A tyrosine sits in a loop rich in small residues, with a helix and a pair of strand tryptophans nearby. This surface belongs to the target, an AraC family transcriptional regulator from Streptomyces, and the binder is an antibody Fv. All structures and binding effects here are computed, with no experimental measurement behind them.

Target: MARPHHHAYLWLGHGDILVRPGDAHRRPAHPEFRSAQVMPLECADWLLKPASRIEATFHEPEEGADWYAEQIALHAGLFAGSYAPVPAPEETVRALSAGADRVGGWWVTGGRFLSVSLIACSPHRARPDYACPLR

Starting binder: VH: QVQLLQSGAELVRPGASVTLSCKASGYTFKLYFIHWVKQTPVRGLDWIGAFKPINDFTASNQKVKGRAILTADKSSSTAYMELRSLTSEDSAVYYCTRPGSETGLDVWGTGTTVTVSS VL: DVLMTQTPLSLPVSLGGQASISCRSSQSLLDGNGNILLEWYLQKPGQSPKLLIYKASNRFSGVPDRFSGSGSGTDFTLKISRVETEDLGVYYCFQVLSDPNTFGGGTKLEIK

Predicted structure:
């Protein structure tokens, strides 16, 4: 049995794809789902994307929490003002230790959207039928 | 506990430079902005700038016109502000401060008084 | 630069009374995520400033519920019910939407 872990995902793109009608490509049934770069509508559906979309995999919650905070901090120049929503590390450690996802999404400069996600795997609670993409 | 410890008072002559330090503890230094704020009795609080140690990102008030140089030493968790070409208008209390996680500036140093006298 | 205008400059109150402090910004402080990037600070005599309110209306941890922030767009208000001696000092509004970040001119709360 695979050890419980989290897969890390990142998307930065123009946010008009999120607000226009016709979000079917963000759903697994659509033929373009696997090739679409935009984040899926449901968090668990990240596990159906090609494994090449995985930025990192974490078995230790503290390491995942560090990665999550660092991605937000590294993208701080995209936020208005001298501001970035870096979370308290213990909040992320708590979520990952409980086998939950840790997901952030923000509108940033230039009409873009930043998505930073740690997705629970082996299994994901919402979709325990989903296999680990690294298998 | 999160703390910011500031260097002691400075008495300097016009035209000189001064470097103020701000030593952080109790949190992951590189992930948070350090802001610098000037206070005078007449003008109240004035934002000088902010520095993020992880990538050396810097923003500053154009009123300081490049005279304020913000840096940090990640190994000692210490932020620095160098003020150059001092005038009497630079006599003030200078604070370092840090934003919290998704909150405002929730940790402040005790301030460093700079007196510029001819 | 975003101009922050506070009124009044001085606000005498009776102990147990209510205080209301106004802050107006020269542009909207609403960001693309629906947050209003306006903060309130209190500086008591001889102390560093302390955060009271962030995102216009959220009380910082440990701030009593007699403090409340409100407003949207460009007009913001800090209200203090049942004023106590520990509430005396200078209040500042602060915007973090754009660089340079800017403070209001301050409002001194004092006992009449």
């Amino acid at each position: 049995m695979a050890r419980p872990h989290h897969h890390a995902y990142l998307w930065l793109g123009h946010g008009d794809i999120l607000v226009r009608p016709g979000d079917a490509h963000r759903r697994p049934a659509h033929p373009e789902f696997r090739s679409a770069q935009v984040m899926p509508l449901e968090c668990a559906d990240w596990l159906l994307k090609p494994a090449s979309r995985i930025e990192a995999t974490f078995h230790e919650p503290e390491e995942g929490a560090d990665w999550y905070a660092e991605q937000i901090a590294l993208h701080a120049g995209l936020f208005a003002g001298s501001y970035a929503p870096v979370p308290a590390p213990e909040e992320t450690v708590r979520a990952l230790s409980a086998g939950a996802d840790r997901v952030g999404g923000w509108w940033v400069t230039g009409g873009r959207f930043l998505s930073v996600s740690l997705i629970a795997c082996s299994p994901h609670r919402a979709r325990p039928d989903y296999a680990c993409p690294l298998r | 506990q999160v703390q910011l410890l500031q260097s002691g008072a400075e008495l300097v002559r016009p035209g000189a430079s001064v470097t103020l330090s701000c030593k952080a503890s109790g949190y992951t230094f590189k992930l948070y902005f350090i802001h610098w704020v000037k206070q005078t009795p007449v003008r109240g609080l004035d934002w000088i700038g902010a520095f993020k140690p992880i990538n050396d990102f810097t923003a500053s008030n154009q009123k300081v016109k490049g005279r304020a140089i913000l840096t940090a030493d990640k190994s000692s968790s210490t932020a620095y502000m160098e003020l150059r070409s001092l005038t009497s208008e630079d006599s003030a209390v200078y604070y370092c401060t840090r934003p919290g996680s998704e909150t405002g500036l929730d940790v402040w140093g005790t301030g460093t008084t700079v007196t510029v006298s001819s | 630069d975003v101009l922050m205008t506070q009124t009044p400059l001085s606000l005498p109150v009776s102990l147990g009374g209510q205080a209301s402090i106004s802050c107006r910004s020269s542009q909207s402080l609403l960001d693309g995520n629906g947050n209003i990037l306006l903060e309130w600070y209190l500086q008591k005599p001889g102390q560093s400033p302390k955060l009271l309110i962030y995102k216009a209306s959220n009380r910082f941890s440990g701030v009593p519920d007699r403090f409340s922030g409100s407003g949207s767009g460009t007009d913001f208000t800090l209200k203090i019910s049942r004023v106590e001696t520990e509430d005396l000092g200078v209040y500042y509004c602060f915007q973090v939407l754009s660089d340079p970040n800017t403070f209001g001119g301050g409002t001194k709360l004092e006992i009449k």

Binder residues are marked heavy or light and numbered sequentially along each chain. The starting design, our first lead, has no reliably modelled position on the target, so its contacts are unknown.

What happens when heavy L31Y in CDR-H1 and light N33W in CDR-L1 add aromatic rings, while heavy I54V trims CDR-H2?

Result: Predicted affinity is lower than for the start. The mutant's placement is also uncertain, so contacts cannot explain the loss.

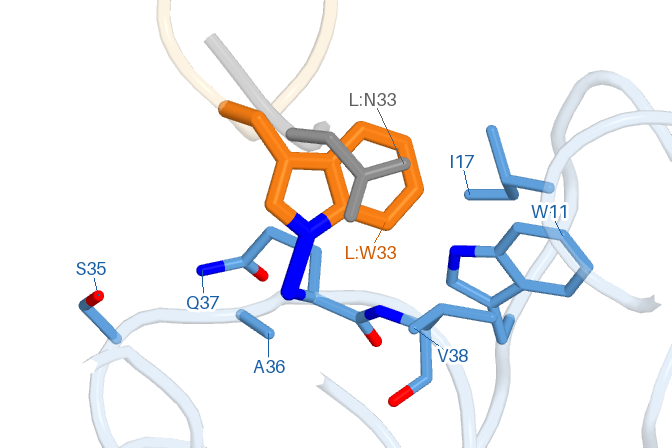
Light N33W near target W11, I17 and S35 to V38, with the old binder laid onto the new pose, the old side chain gray, the new one orange and target residues blue. These views use one predicted model apiece and draw its polar contacts as dashes; the text goes by what most predictions agree on, which may be fewer bonds.

How does the start respond to heavy L31H, a polar ring, together with heavy S101R, a positive charge in CDR-H3?

Result: The pair is expected to reduce affinity, and no dependable pose emerges.

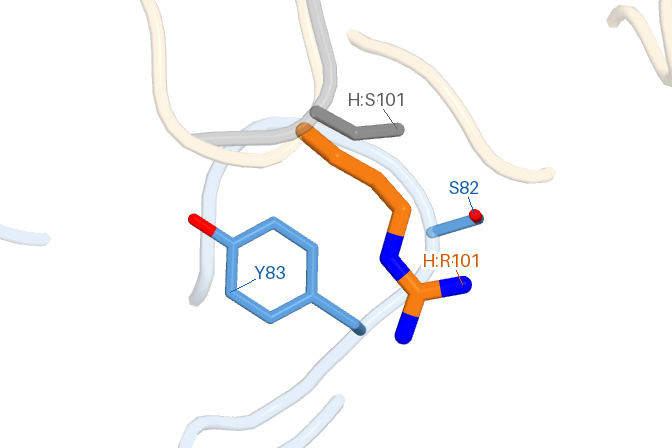
Heavy S101R near target S82 and Y83, with the old binder laid onto the new pose.

What if heavy N55T adds a branch, heavy E102D shortens an acid and light N33E introduces another?

Result: Predicted binding is weaker, with the interface still unresolved.

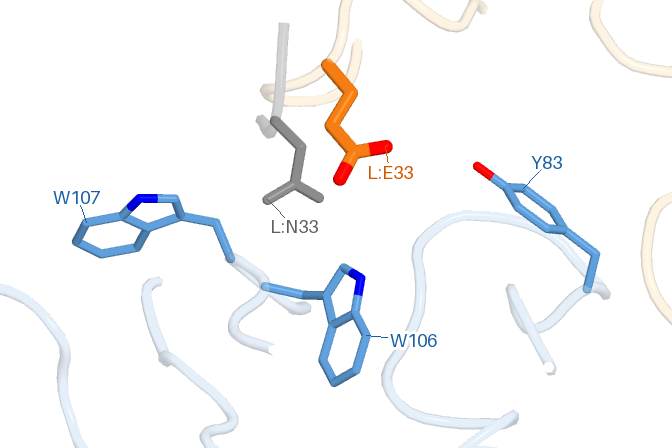
Light N33E beside target Y83, W106 and W107.

What about removing that CDR-H3 acid with heavy E102V and shrinking an amide to a hydroxyl with light N33S?

Result: This is computed to be unfavorable, again without a trustworthy structure to say why. The start remains the current lead.

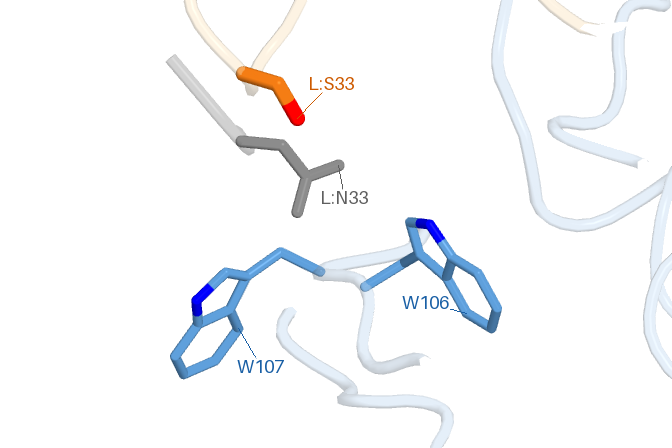
Light N33S beside target W106 and W107.

Heavy D56E lengthens a CDR-H2 acid by one carbon, and heavy T103S takes a methyl from CDR-H3. What do they do together?

Result: Predicted affinity is higher, and both swaps enter the current lead. The binder now has a defined position against the target's helix and loop. Neither new residue keeps a consistent contact there, so the benefit may be indirect, perhaps through loop shape.

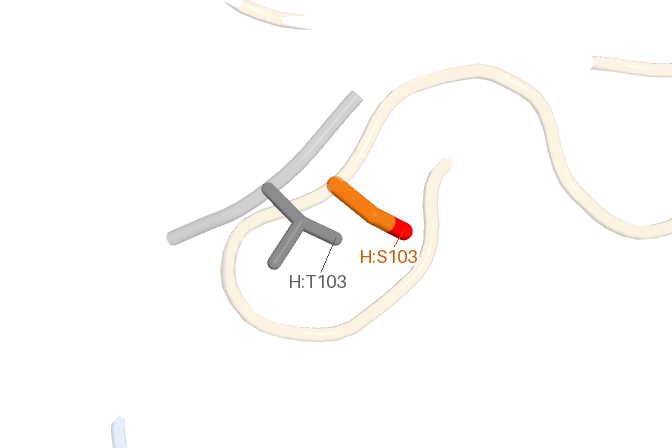
Heavy T103S, with no target residue close enough to draw.

Heavy K52 now rests on target A76, heavy N55 hydrogen-bonds to the backbone of target L74, and light L97 in CDR-L3 shares a backbone hydrogen bond with target G81. What follows from enlarging them through heavy K52R, heavy N55Q and light L97F?

Result: Predicted binding is much weaker, and the pose becomes unreliable. A bond to backbone demands precise reach, so glutamine may overshoot, though any of the swaps could be responsible.

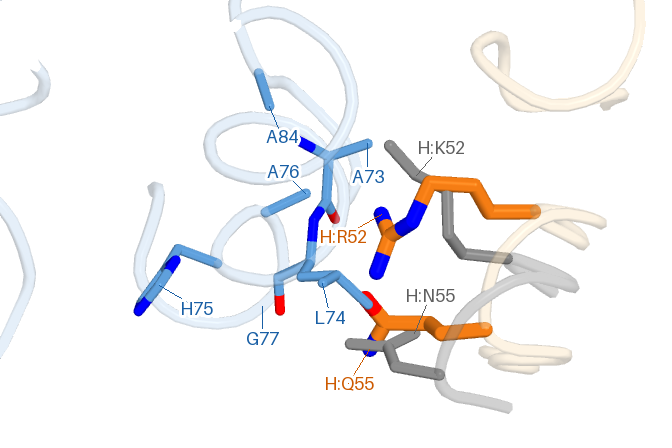
Heavy K52R and N55Q near target A73 to G77 and A84.

Heavy F33 lies against target A76, S82 and Y83, heavy I54 meets target E70, A73 and L74, and light V96 grazes target A80, G81 and Y83. How do heavy F33A, heavy I54V and light V96P fare?

Result: They are predicted to diminish binding sharply. No clear placement survives. The heavy swaps plausibly strip away useful nonpolar surface, while proline may distort CDR-L3.

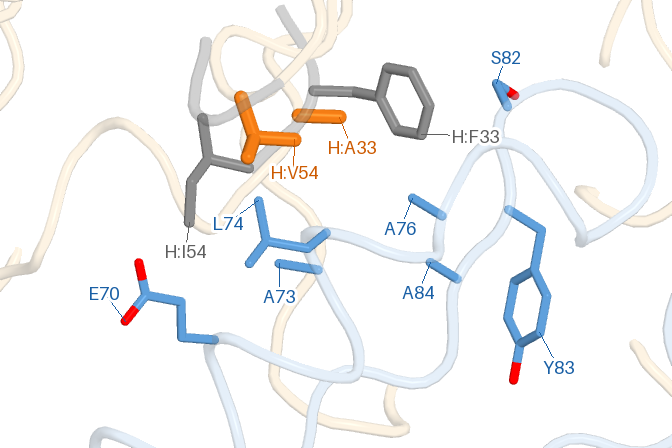
Heavy I54V and F33A among target E70, A73, L74, A76, S82 and Y83.

Heavy F57 covers target G77, while light V96 only skims the target loop. What do you expect from heavy F57N with light V96I?

Result: Predicted affinity is far lower. The model no longer settles on an interface, and the effects of the two swaps cannot be separated.

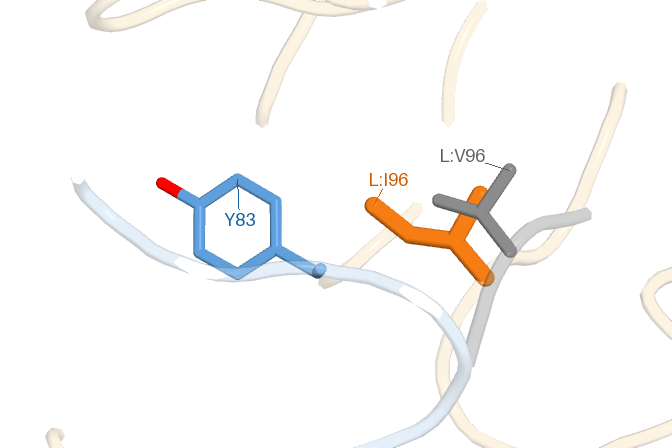
Light V96I beside target Y83.

Suppose light V96I is paired instead with light S98G, replacing a serine that brushes target G81. What then?

Result: This mutant is computed to be strongly unfavorable, and its position is uncertain. Glycine may loosen CDR-L3, but neither swap is tested alone.

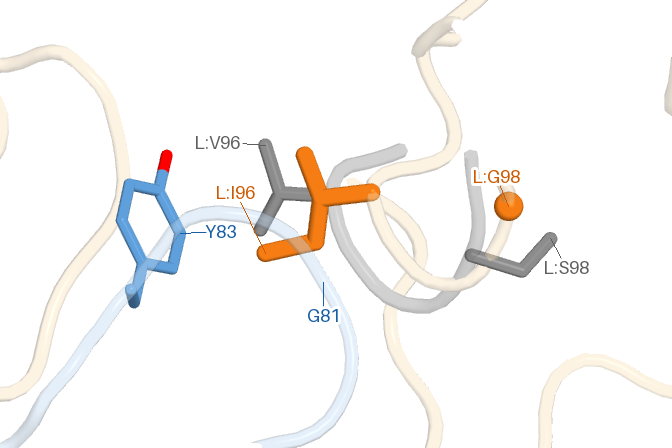
Light V96I and S98G near target G81 and Y83.

Heavy P53 makes no lasting target contact, whereas heavy F57 sits over target G77. How do heavy P53A and F57T affect the current lead?

Result: They are expected to reduce affinity greatly. The defined pose is lost, possibly because the proline helps shape CDR-H2 for its neighbors.

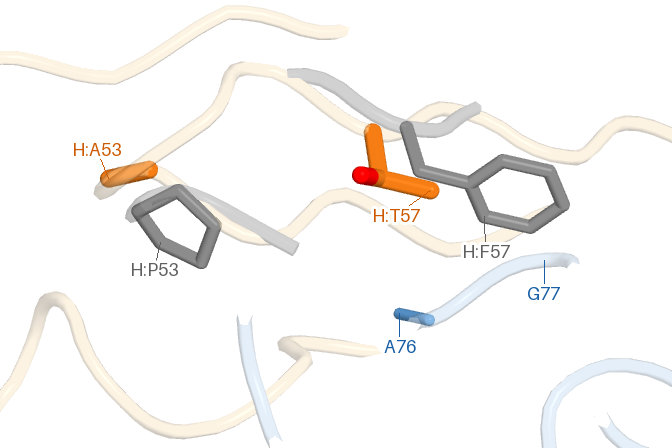
Heavy F57T and P53A near target A76 and G77, with the mutant laid onto the earlier pose.

Heavy L31 leans on target A69 and E70, heavy I54 lies along the same helix, and heavy A59 just reaches target S82. What comes of the nonpolar swaps heavy L31F, I54L and A59V?

Result: Predicted binding is far weaker, with no credible pose. Added bulk or shifted branching may fit the helix poorly, suggesting that shape matters as well as hydrophobicity.

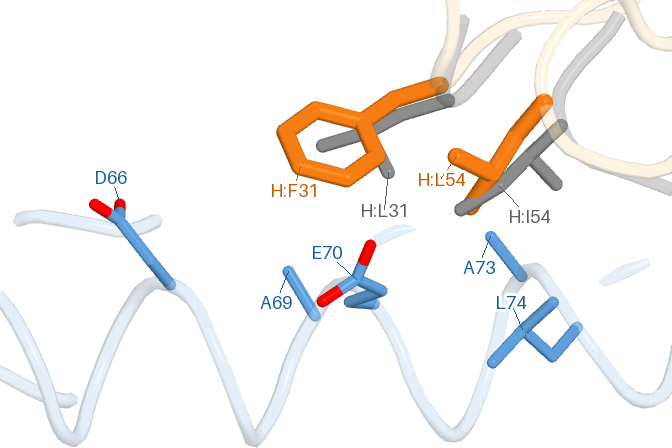
Heavy L31F and I54L near target D66, A69, E70, A73 and L74, with the mutant laid onto the earlier pose.

Heavy K52 and F57 contact target A76 and G77, respectively. What if heavy K52I makes the first nonpolar and heavy F57N makes the second polar?

Result: The pair is predicted to boost binding greatly, and both swaps join the current lead. Heavy I52 nestles against target A73, while heavy N57 grazes target A76 and G77. Elsewhere, heavy H35 meets target S82, heavy S101 gains a backbone hydrogen bond with target Y83, and light N33 reaches target W107. Target G81 loses its hydrogen bond with light L97 and its contact with light D99.

Isoleucine probably suits this alanine-rich helix better than lysine, whose charge is costly to bury. Still, neither swap is isolated, and heavy F57N has also appeared in a much poorer mutant.

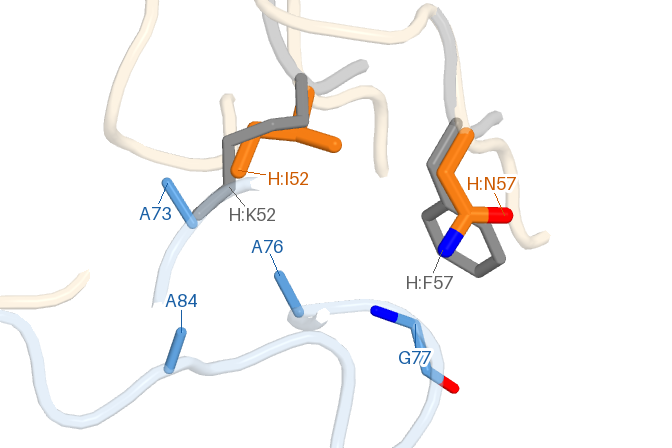
Heavy K52I and F57N near target A73, A76, G77 and A84.

With heavy I52 on target A73 and heavy S101 bonded to target Y83, how do heavy I52Q and S101V compare?

Result: Predicted affinity is much lower. Heavy Q52 hydrogen-bonds to the backbone of target A73, and heavy V101 touches target P87. Target Y83 trades heavy F33 for heavy H35, heavy L105 and a hydrogen bond with light E39. These gains may fail to repay the burial of a polar amide where isoleucine sat.

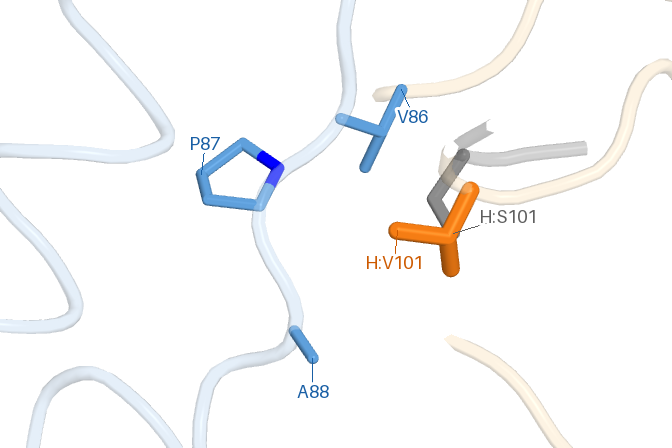
Heavy S101V beside target V86, P87 and A88.

Heavy S101 and S103 each make a backbone hydrogen bond with target Y83, and light L37 brushes target A80. Where do heavy S101D, heavy S103T and light L37S take the design?

Result: Predicted binding is essentially unchanged, so the current lead stays. Heavy D101 bonds to the backbone of target A88, heavy T103 only skims target Y83, and light S37 has no stable contact. Heavy E102 gains target P85 and light E39 bonds to target Y83, but heavy L31 loses target A69 and heavy F33 loses target Y83. Gains and losses seem to cancel.

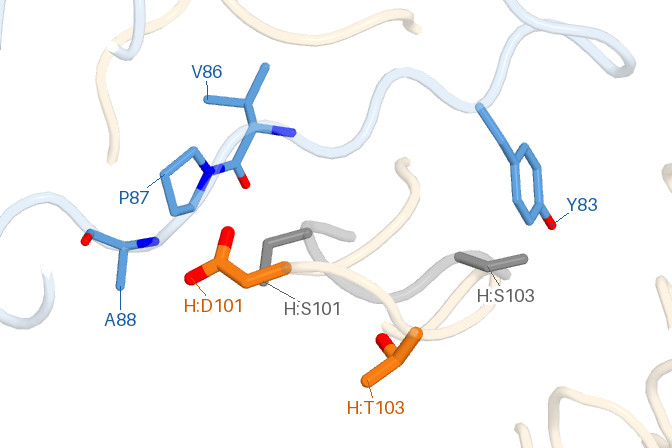
Heavy S101D and S103T near target Y83, V86, P87 and A88.

Heavy Y32 presses on target V86, and light L97 lightly meets target A80 and G81. What is the effect of heavy Y32V with light L97R?

Result: The swaps are expected to reduce affinity. Light R97 keeps the same faint contacts, but heavy V32 falls short of the target and heavy L31 loses target A69. The missing aromatic ring is the likelier cause.

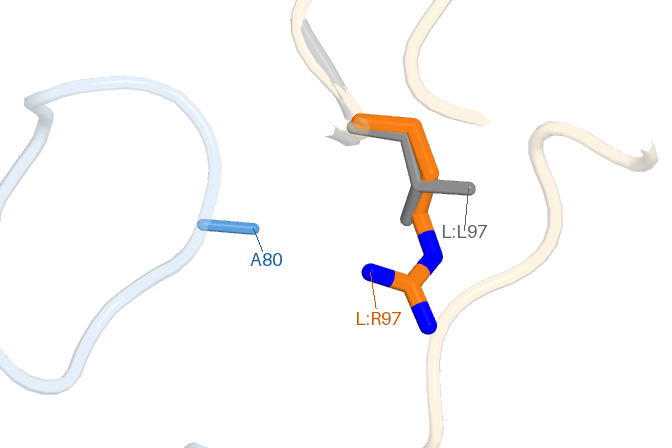
Light L97R beside target A80.

Heavy S103 has its backbone bond with target Y83, while light V96 and N101 both hydrogen-bond to the backbone of target G81. How do heavy S103T, light V96I and light N101L turn out?

Result: Predicted binding is stronger, and this mutant becomes the current lead. Light I96 keeps its backbone bond and reaches target Y83, light L101 lies against target G81, and heavy T103 only grazes target Y83. That tyrosine gives up heavy F33 and its bond with heavy S101, gaining heavy H35, heavy L105 and a hydrogen bond with light E39. Heavy H35 loses its packing against target S82.

A snugger nonpolar enclosure for the tyrosine may explain the gain. The combination seems to matter, since light V96I and several of these contacts also occur in poorer mutants.

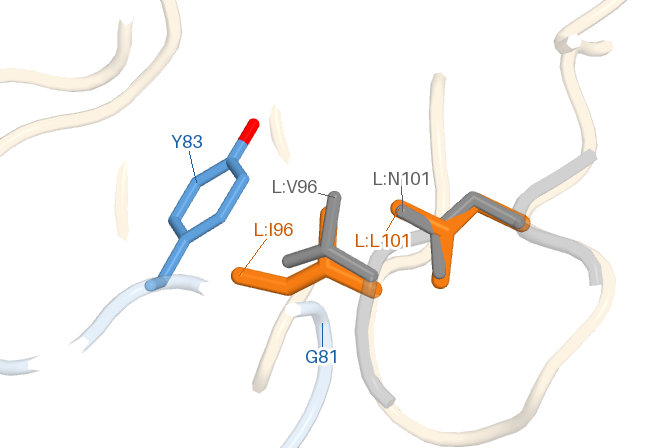
Light V96I and N101L beside target G81 and Y83.

This last mutant is the best overall, with a confidently modelled interface and far higher predicted affinity than the start. It carries heavy K52I, D56E and F57N and light V96I and N101L, while heavy position 103 is back to threonine.

Final binder: VH: QVQLLQSGAELVRPGASVTLSCKASGYTFKLYFIHWVKQTPVRGLDWIGAFIPINENTASNQKVKGRAILTADKSSSTAYMELRSLTSEDSAVYYCTRPGSETGLDVWGTGTTVTVSS VL: DVLMTQTPLSLPVSLGGQASISCRSSQSLLDGNGNILLEWYLQKPGQSPKLLIYKASNRFSGVPDRFSGSGSGTDFTLKISRVETEDLGVYYCFQILSDPLTFGGGTKLEIK

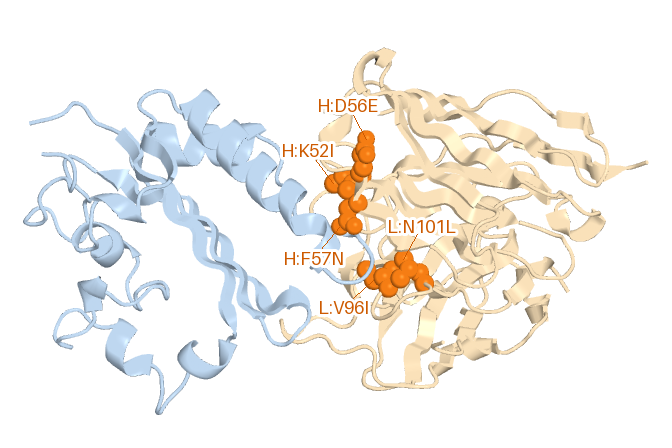
The whole final complex, with the target pale blue, the binder pale orange and side chains that differ from the start as orange spheres.

The predictions favor a binder that encloses target Y83, using heavy H35, P99 and L105 and light I96 around the ring and light E39 as a hydrogen-bond partner. At target G81, they favor a backbone bond from light position 96 and nonpolar cover from light L101. Along the helix, the preferred surface is aliphatic at heavy 31, 52 and 54 and aromatic at heavy 33, with heavy K30 forming a salt bridge to target E70. Heavy Y32, heavy H35, heavy N55 and light N33 add hydrogen bonds to the target backbone at V86, S82, L74 and W107, respectively.

Judging from grouped swaps, the predictions discourage charged or polar residues at heavy 52, rings at heavy 31, smaller side chains at heavy 32 and 33, and replacement of heavy I54, heavy N55 or light N33. They also argue for caution with proline and glycine swaps that may reshape the binding loops.